# Designing a minibinder against a DUF2141 protein

A leucine on a target loop, beside a second leucine, was the most distinctive residue of this site: the starting binder surrounded it with nonpolar groups. The target was a DUF2141 domain-containing protein from Verrucomicrobiota, and the binder had 67 residues. All structures and binding effects here were computed, and none should be taken as a laboratory measurement.

Target sequence: MKRFALLFALFPLISQAADLTITVTGIRNDNGKIAALAFTQDQGFPDRVNQAFAQAQVNAQKGTVTLTIKNVPAGKVALTVLHDEDGDGKLRKNLLGIPQEGVGMTGKPLGNRAPKFQEAVIEIKDDEKKTIALKYW

Starting binder: DPYLDLSNYSFRELMELLGMTFEEAFREILRRKGISFDSEEGQREYRETRREYERNPEYPEFDDFLQ

Here is the predicted structure of the unmutated complex.
């Protein structure tokens, strides 16, 4: 009686990840840092750096900076950008929760209410370039 | 209405849906945060927020929603 070796396919199933190059525009001054955040779920969206799936930061420059978030999963992702002018890893807000520093996101434009995760979601297929303008209130 | 549970309304909803003035709605926000309107902190926050609101007719509302 002969035994057949099970031949496994040599084509691995690869979970695709992407590097996202973000050009952040409309930066009002050189203070602090620009943070770009990638969220795969609504927890921590839009501004909790420690609950983002991935993040990148650079020193702020008035006008425009570019930064790259590495290894973002393909699929549905929400991107936000923050001008952390104090460099403390937090977006300063007043008692109404209104940001006192610049914010931007992908998807639907920022409006008069707190953004919802689903409003910022985009589909990521591979490495991409995005331009996100900051809004200050 | 003294029995209305205000805690489920955003700052904007307090004004637009319930007809509260800016000051009345802001007093409710201070109450939620345990800050006296007549305190130095309460008066400072009120004046600063009122000034920003008057500058921006599309004044936004972030993280003010309650469940």
């Amino acid at each position: 009686m002969k035994r057949f070796a099970l031949l496994f396919a040599l084509f691995p199933l690869i979970s695709q990840a992407a590097d996202l190059t973000i050009t952040v525009t409309g930066i009002r001054n050189d203070n602090g840092k620009i943070a770009a955040l990638a969220f795969t779920q609504d927890q921590g969206f839009p501004d909790r750096v420690n609950q983002a799936f991935a993040q990148a930061q650079v020193n702020a420059q008035k006008g425009t900076v570019t930064l790259t978030i590495k290894n973002v999963p393909a699929g549905k992702v929400a991107l936000t950008v923050l001008h952390d002018e104090d460099g403390d890893g937090k977006l300063r807000k007043n008692l109404l929760g209104i940001p006192q520093e610049g914010v931007g996101m992908t998807g639907k434009p920022l409006g008069n209410r707190a953004p919802k995760f689903q409003e910022a979601v985009i589909e990521i297929k591979d490495d991409e370039k995005k331009t996100i303008a900051l809004k200050y209130w | 209405d003294p029995y209305l549970d205000l805690s489920n309304y955003s700052f904007r909803e307090l004004m637009e849906l319930l007809g509260m003035t800016f000051e009345e709605a802001f007093r409710e926000i201070l109450r939620r945060k345990g800050i006296s309107f007549d305190s130095e902190e309460g008066q400072r926050e009120y004046r600063e927020t009122r000034r920003e609101y008057e500058r921006n007719p599309e004044y936004p509302e972030f993280d003010d929603f309650l469940q």

That leucine was target L96, and its neighbor was L95. Binder helices covered the pair, while a binder loop laid F62 against target residues including P99, P115 and W137. Each variant was compared with the template, the best design up to that point. Mutations always refer to the binder.

## E45G, N56T, Y59H and E61M

Helix 4's E45 rested on target L95, and loop residue N56 had no steady contact. Y59 touched target L96 and I98 and hydrogen-bonded to N94, while E61 made a backbone hydrogen bond with target N112.

Together, the mutations destabilized the predicted complex, and no reliable pose emerged. Histidine may have covered L96 less well, and glycine may have loosened the helix.

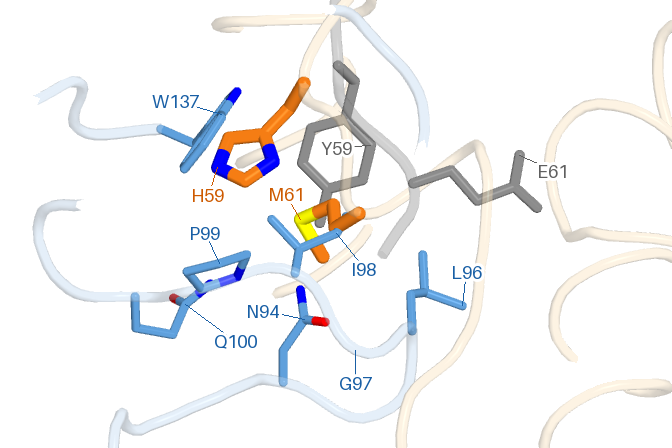
E61M and Y59H laid onto the template's pose near target N94, L96 and I98, with old side chains gray, new ones orange and target residues blue. Here and below, any dashes link polar atoms that lie close in one sampled model; the text goes by what most predictions agree on, which may be fewer bonds.

## R32Q, K33N, T49N and E61I

In helix 3, R32 had no lasting contact and K33 leaned on target L95. Helix 4's T49 met target L96, and E61 held its backbone bond.

With these mutations, predicted affinity slipped, and the binder's placement became uncertain. Short, polar asparagines were plausibly poor partners for the leucines.

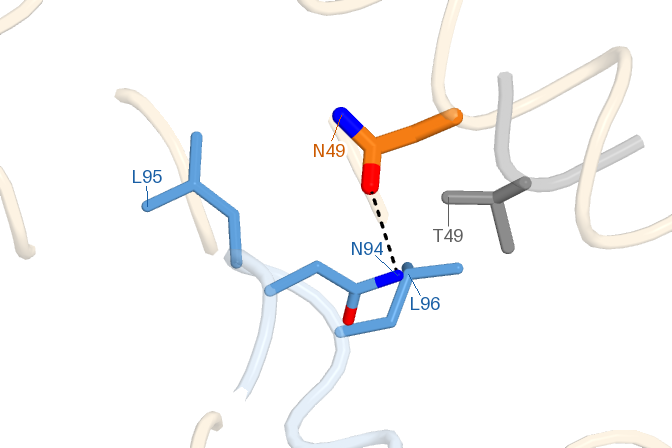
T49N beside target N94, L95 and L96.

## F11M, F26W, P60F and E61L

F11 in helix 2 and F26 in helix 3 both touched target L96. P60, just before E61 in the loop, lay against target I98, N112 and W137.

The computed binding call was a loss, with no dependable pose. Tryptophan may have crowded L96, or losing proline may have relaxed the loop.

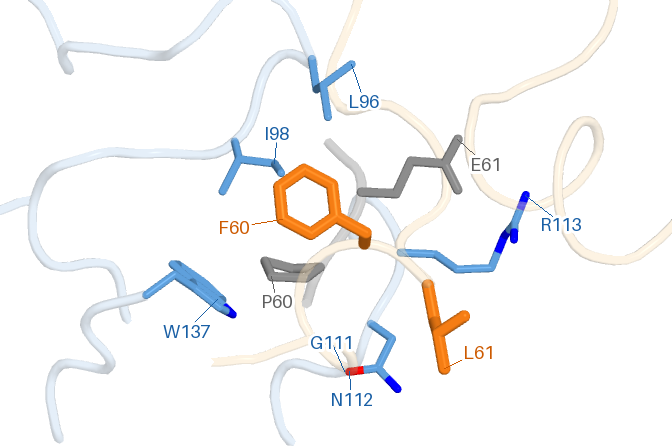
P60F and E61L laid onto the template's pose near target I98, N112 and W137.

## E45V

This mutation isolated E45, which lay against target L95.

Checked in silico, it looked like a downgrade, and the binder found no convincing position. Although more hydrophobic, valine is shorter and less suited to helices, so it may have lacked glutamate's reach or disturbed helix 4.

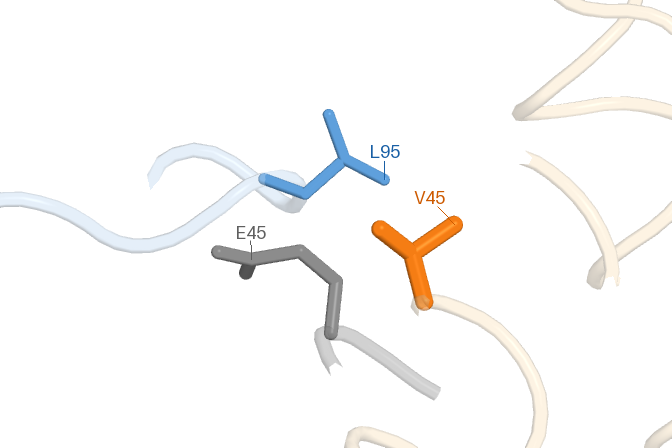
E45V next to target L95.

## K33F, E45R, E61Y and F62Y

K33 and E45 flanked target L95. Beside E61, F62 touched target G97, I98, P99, R113, A114, P115 and W137.

The set destabilized the modelled complex and left its geometry unresolved. Tyrosine's hydroxyl may have fitted badly in F62's largely nonpolar surroundings, though any of the mutations could have contributed.

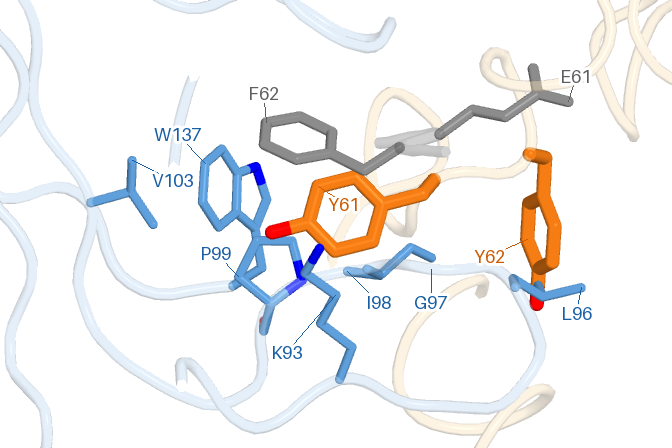
F62Y and E61Y laid onto the template's pose near target I98, P99 and W137.

## E58N

Loop residue E58 only grazed target N112.

Where asparagine replaced it, expected affinity fell and no trustworthy pose remained. So slight a contact did not explain this, although losing a negative charge near target R113 might have mattered.

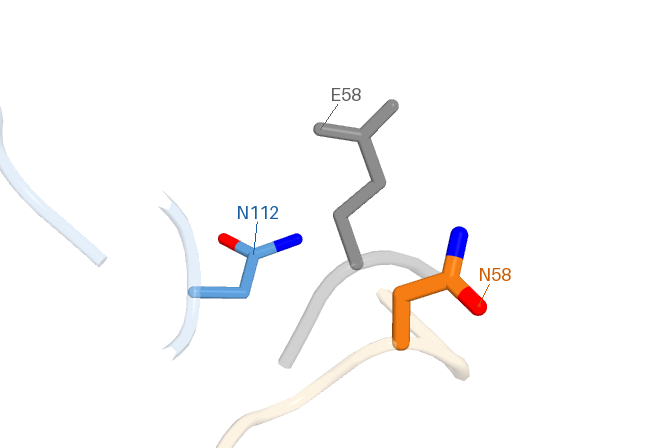
E58N next to target N112.

## T49D, E52Y, Y59I and E61Y

T49 and Y59 both met target L96, helix 4's E52 brushed target N94 and Q100, and E61 bonded to target N112.

The predicted call was a loss, without a settled pose. Aspartate put a charge where threonine had met leucine, and isoleucine removed an aromatic ring; either could have been costly.

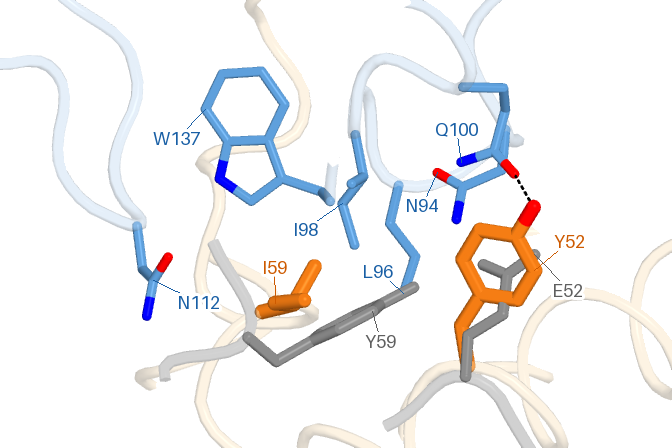
Y59I and E52Y near target N94, L96, I98 and Q100.

## R12K

Helix 2's R12 sat near target R113, another positive charge.

In silico, the mutation looked like a wash, and the template stayed. K12 made no steady contact, Y59 lost its bond to target N94, and F62 lost touch with target P115. Any relief from repulsion may have been offset by those losses.

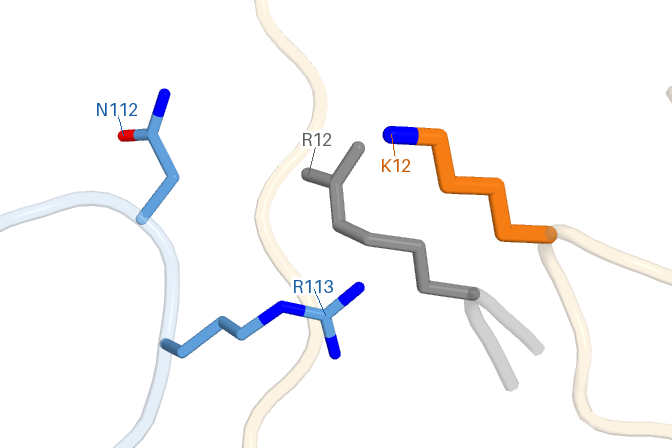
R12K near target N112 and R113.

## F11L, R12H, F26Q and L30V

F11 and F26 covered target L96, R12 lay near target R113, and helix 3's L30 skimmed target L95.

These mutations destabilized the predicted complex, which had no clear arrangement. Removing both rings may have stripped too much nonpolar surface from around L96.

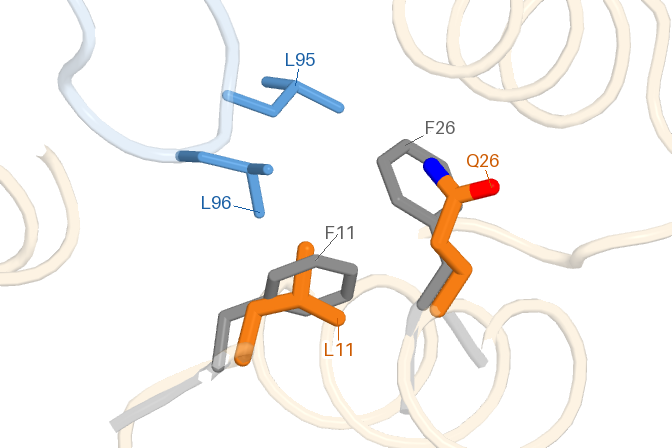
F26Q and F11L laid onto the template's pose beside target L95 and L96.

## K33H and T49S

K33 touched target L95, and T49 touched target L96.

With both replaced, modelled affinity dropped and the binder could not be placed reliably. The contacts did not reveal whether either mutation or their combination was responsible.

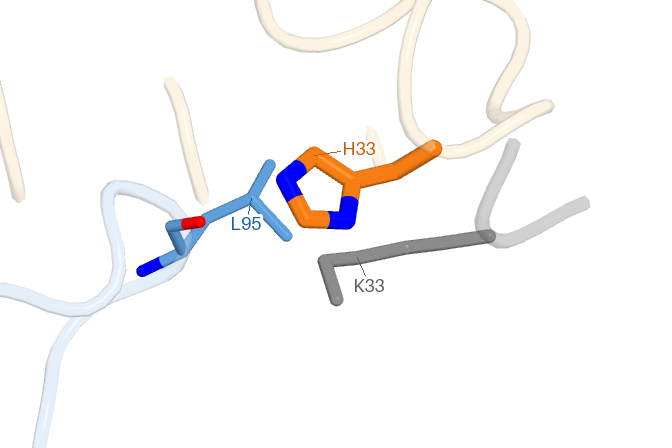
K33H next to target L95.

## E13R, E58D, D63F and D64N

Helix 2's E13 and the loop's D64 had no steady contacts. E58 grazed target N112, and D63 grazed target L96 and G97.

The computed call was a loss, and the pose was indeterminate. Removing several acids may have weakened attraction to a site bearing R48, K93 and R113.

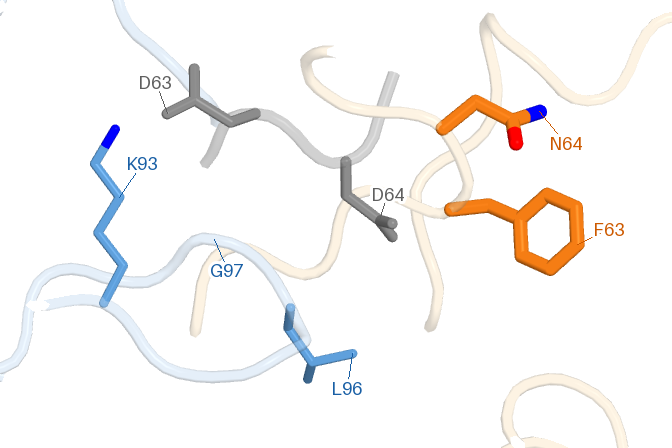
D63F and D64N laid onto the template's pose near target K93, L96 and G97.

## K33H, S36D, E58D and F65D

K33 lay on target L95, and loop residue S36 had no regular partner. E58 skimmed target N112, while F65 rested on target A114.

Checked in silico, this looked like an upgrade, and it became the template. The pose shifted, and D65 formed a salt bridge with target R48. H33 still met L95, D36 stayed free, and D58 brushed target G111 and N112.

Elsewhere, binder R12 bonded to the backbone of N112, and binder E16 paired with target R113. Binder I35 left L95, P60 left N112, and Y59 lost its bond to N94. Better charge pairing plausibly outweighed these losses, but no mutation could be credited alone.

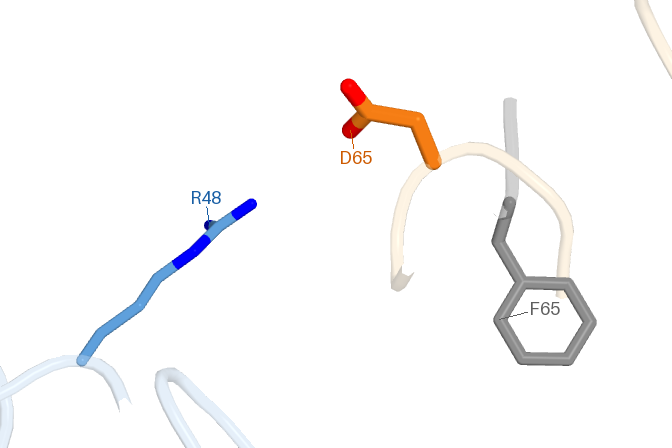
F65D beside target R48, with the old binder laid onto the new pose.

## D36S, T49D, D58E and E61V

In the new template, D36 was free, T49 touched target L96, and D58 brushed target G111 and N112. E61's backbone now bonded to target A114.

The mutations, two of them reversions, destabilized the computed complex and yielded no credible pose. Charge beside L96 was again a suspect, as was a hydrophobic residue at position 61.

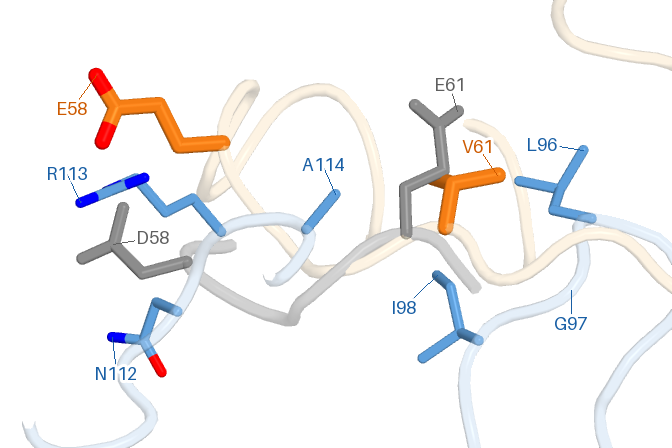
E61V and D58E near target L96, N112, R113 and A114.

## R12H

R12 now lay along target N112 and R113, hydrogen-bonding to the backbone of N112.

With histidine there, predicted affinity slipped and the pose became doubtful. Histidine probably lacked the reach for these contacts, which the earlier template, tolerant of lysine, had not made.

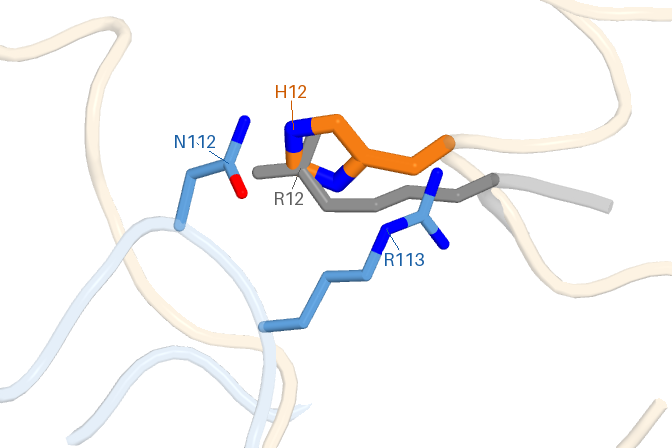
R12H near target N112 and R113.

## E16A, E52Q, E61V and F62N

Helix 2's E16 paired with target R113. E52 hydrogen-bonded to target N94 and Q100 and touched I98, while E61 bonded to target A114. F62 nestled among target P46, L91, K93, P99, V103 and P115, its backbone bonded to G97.

The predicted call was a large loss, with no stable placement. Asparagine probably could not fill F62's pocket, and alanine could not keep the salt bridge, but their effects were not separated.

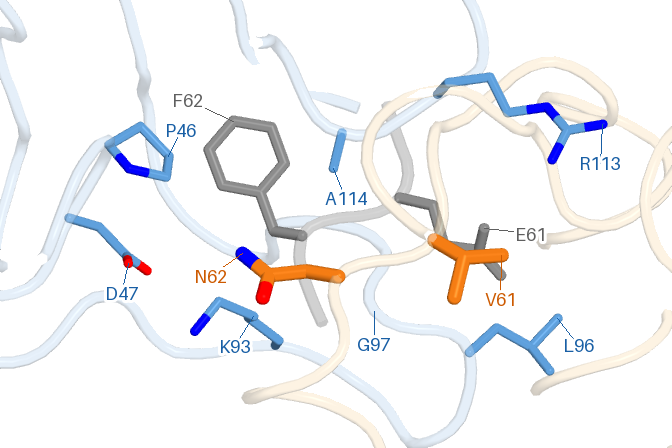
F62N and E61V laid onto the template's pose near target P46, K93, G97 and A114.

## D5E and F11M

D5, in helix 1, had no steady contact, and F11 touched target L96.

In silico, the pair looked like an upgrade and was carried forward. E5 remained free, and M11 still met L96. Binder D58 gained a salt bridge with target R113 and P60 settled against target I98 and N112, while R12 left N112 and F26 left L96. Flexible methionine may have allowed this readjustment, though D5E could also have contributed.

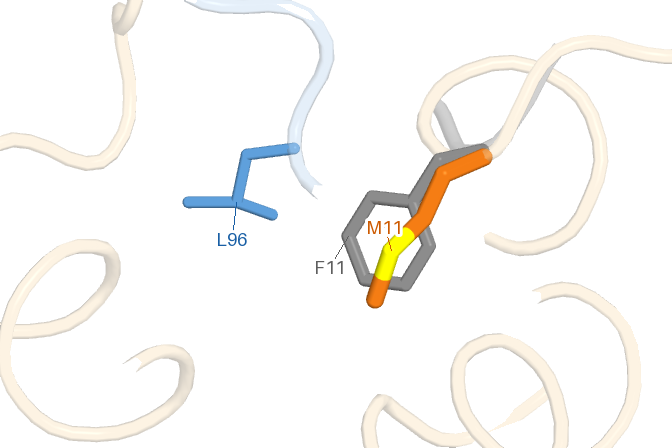
F11M beside target L96, with the old binder laid onto the new pose.

## T49S

T49 still rested against target L96.

Serine greatly stabilized the predicted complex and was kept. S49 retained the contact, and binder F22 and F26 closed onto L96. Removing a methyl group perhaps made room for those rings. T49S had fared worse alongside K33H in the starting design, so its benefit apparently depended on the other mutations since adopted.

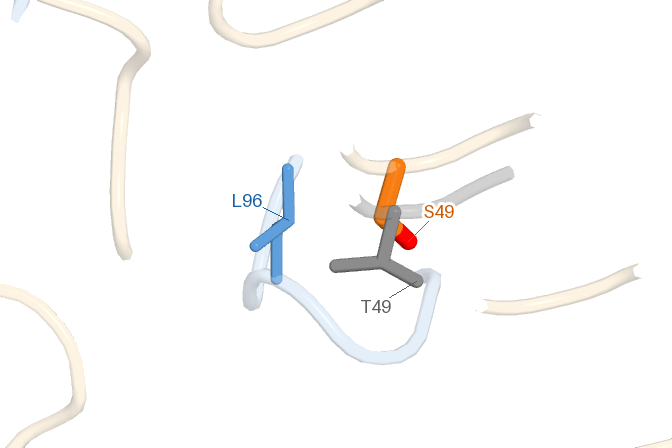
T49S next to target L96.

## The final design and what the target wants

This last variant was the best overall, with a confidently modelled interface and far better predicted binding than the start. It carried D5E, F11M, K33H, S36D, T49S, E58D and F65D.

Final binder: DPYLELSNYSMRELMELLGMTFEEAFREILRRHGIDFDSEEGQREYRESRREYERNPDYPEFDDDLQ

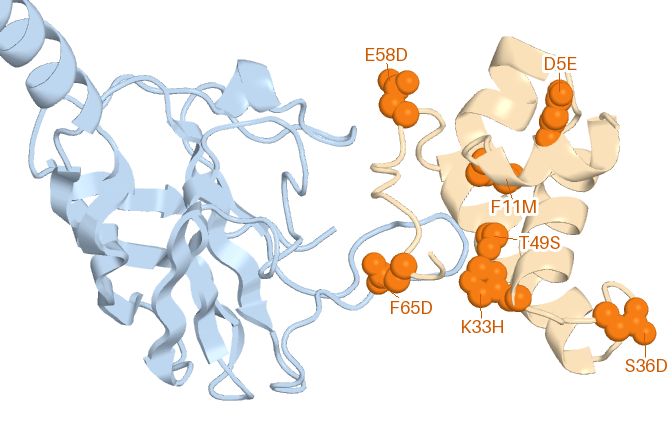
The final complex, with the target pale blue, the binder pale orange and side chains that differ from the start as orange spheres.

The predictions favored a close, mostly nonpolar enclosure for the target's leucines. Binder M11, F22, F26 and Y59 surrounded L96, with a small, uncharged serine at position 49, while F26, I29, H33 and E45 covered L95. In the binder's loop, they favored proline at position 60 against target I98, P99 and W137, and phenylalanine at position 62 in the pocket that included target L91, V103 and P115.

They also favored an acidic binder tail. D63 and D64 made hydrogen bonds involving backbone atoms with target K93 and R48, respectively, and D65 ended up paired with K93, despite lying near target D47.

The clearest mutations to avoid, each predicted to hurt on its own in the template where it was tried, were E45V, E58N and R12H. Variants with aspartate or asparagine at position 49, hydrophobic residues at 61, or replacements for Y59, P60 or F62 also scored worse in the models, but always carried other mutations, so those warnings were less certain.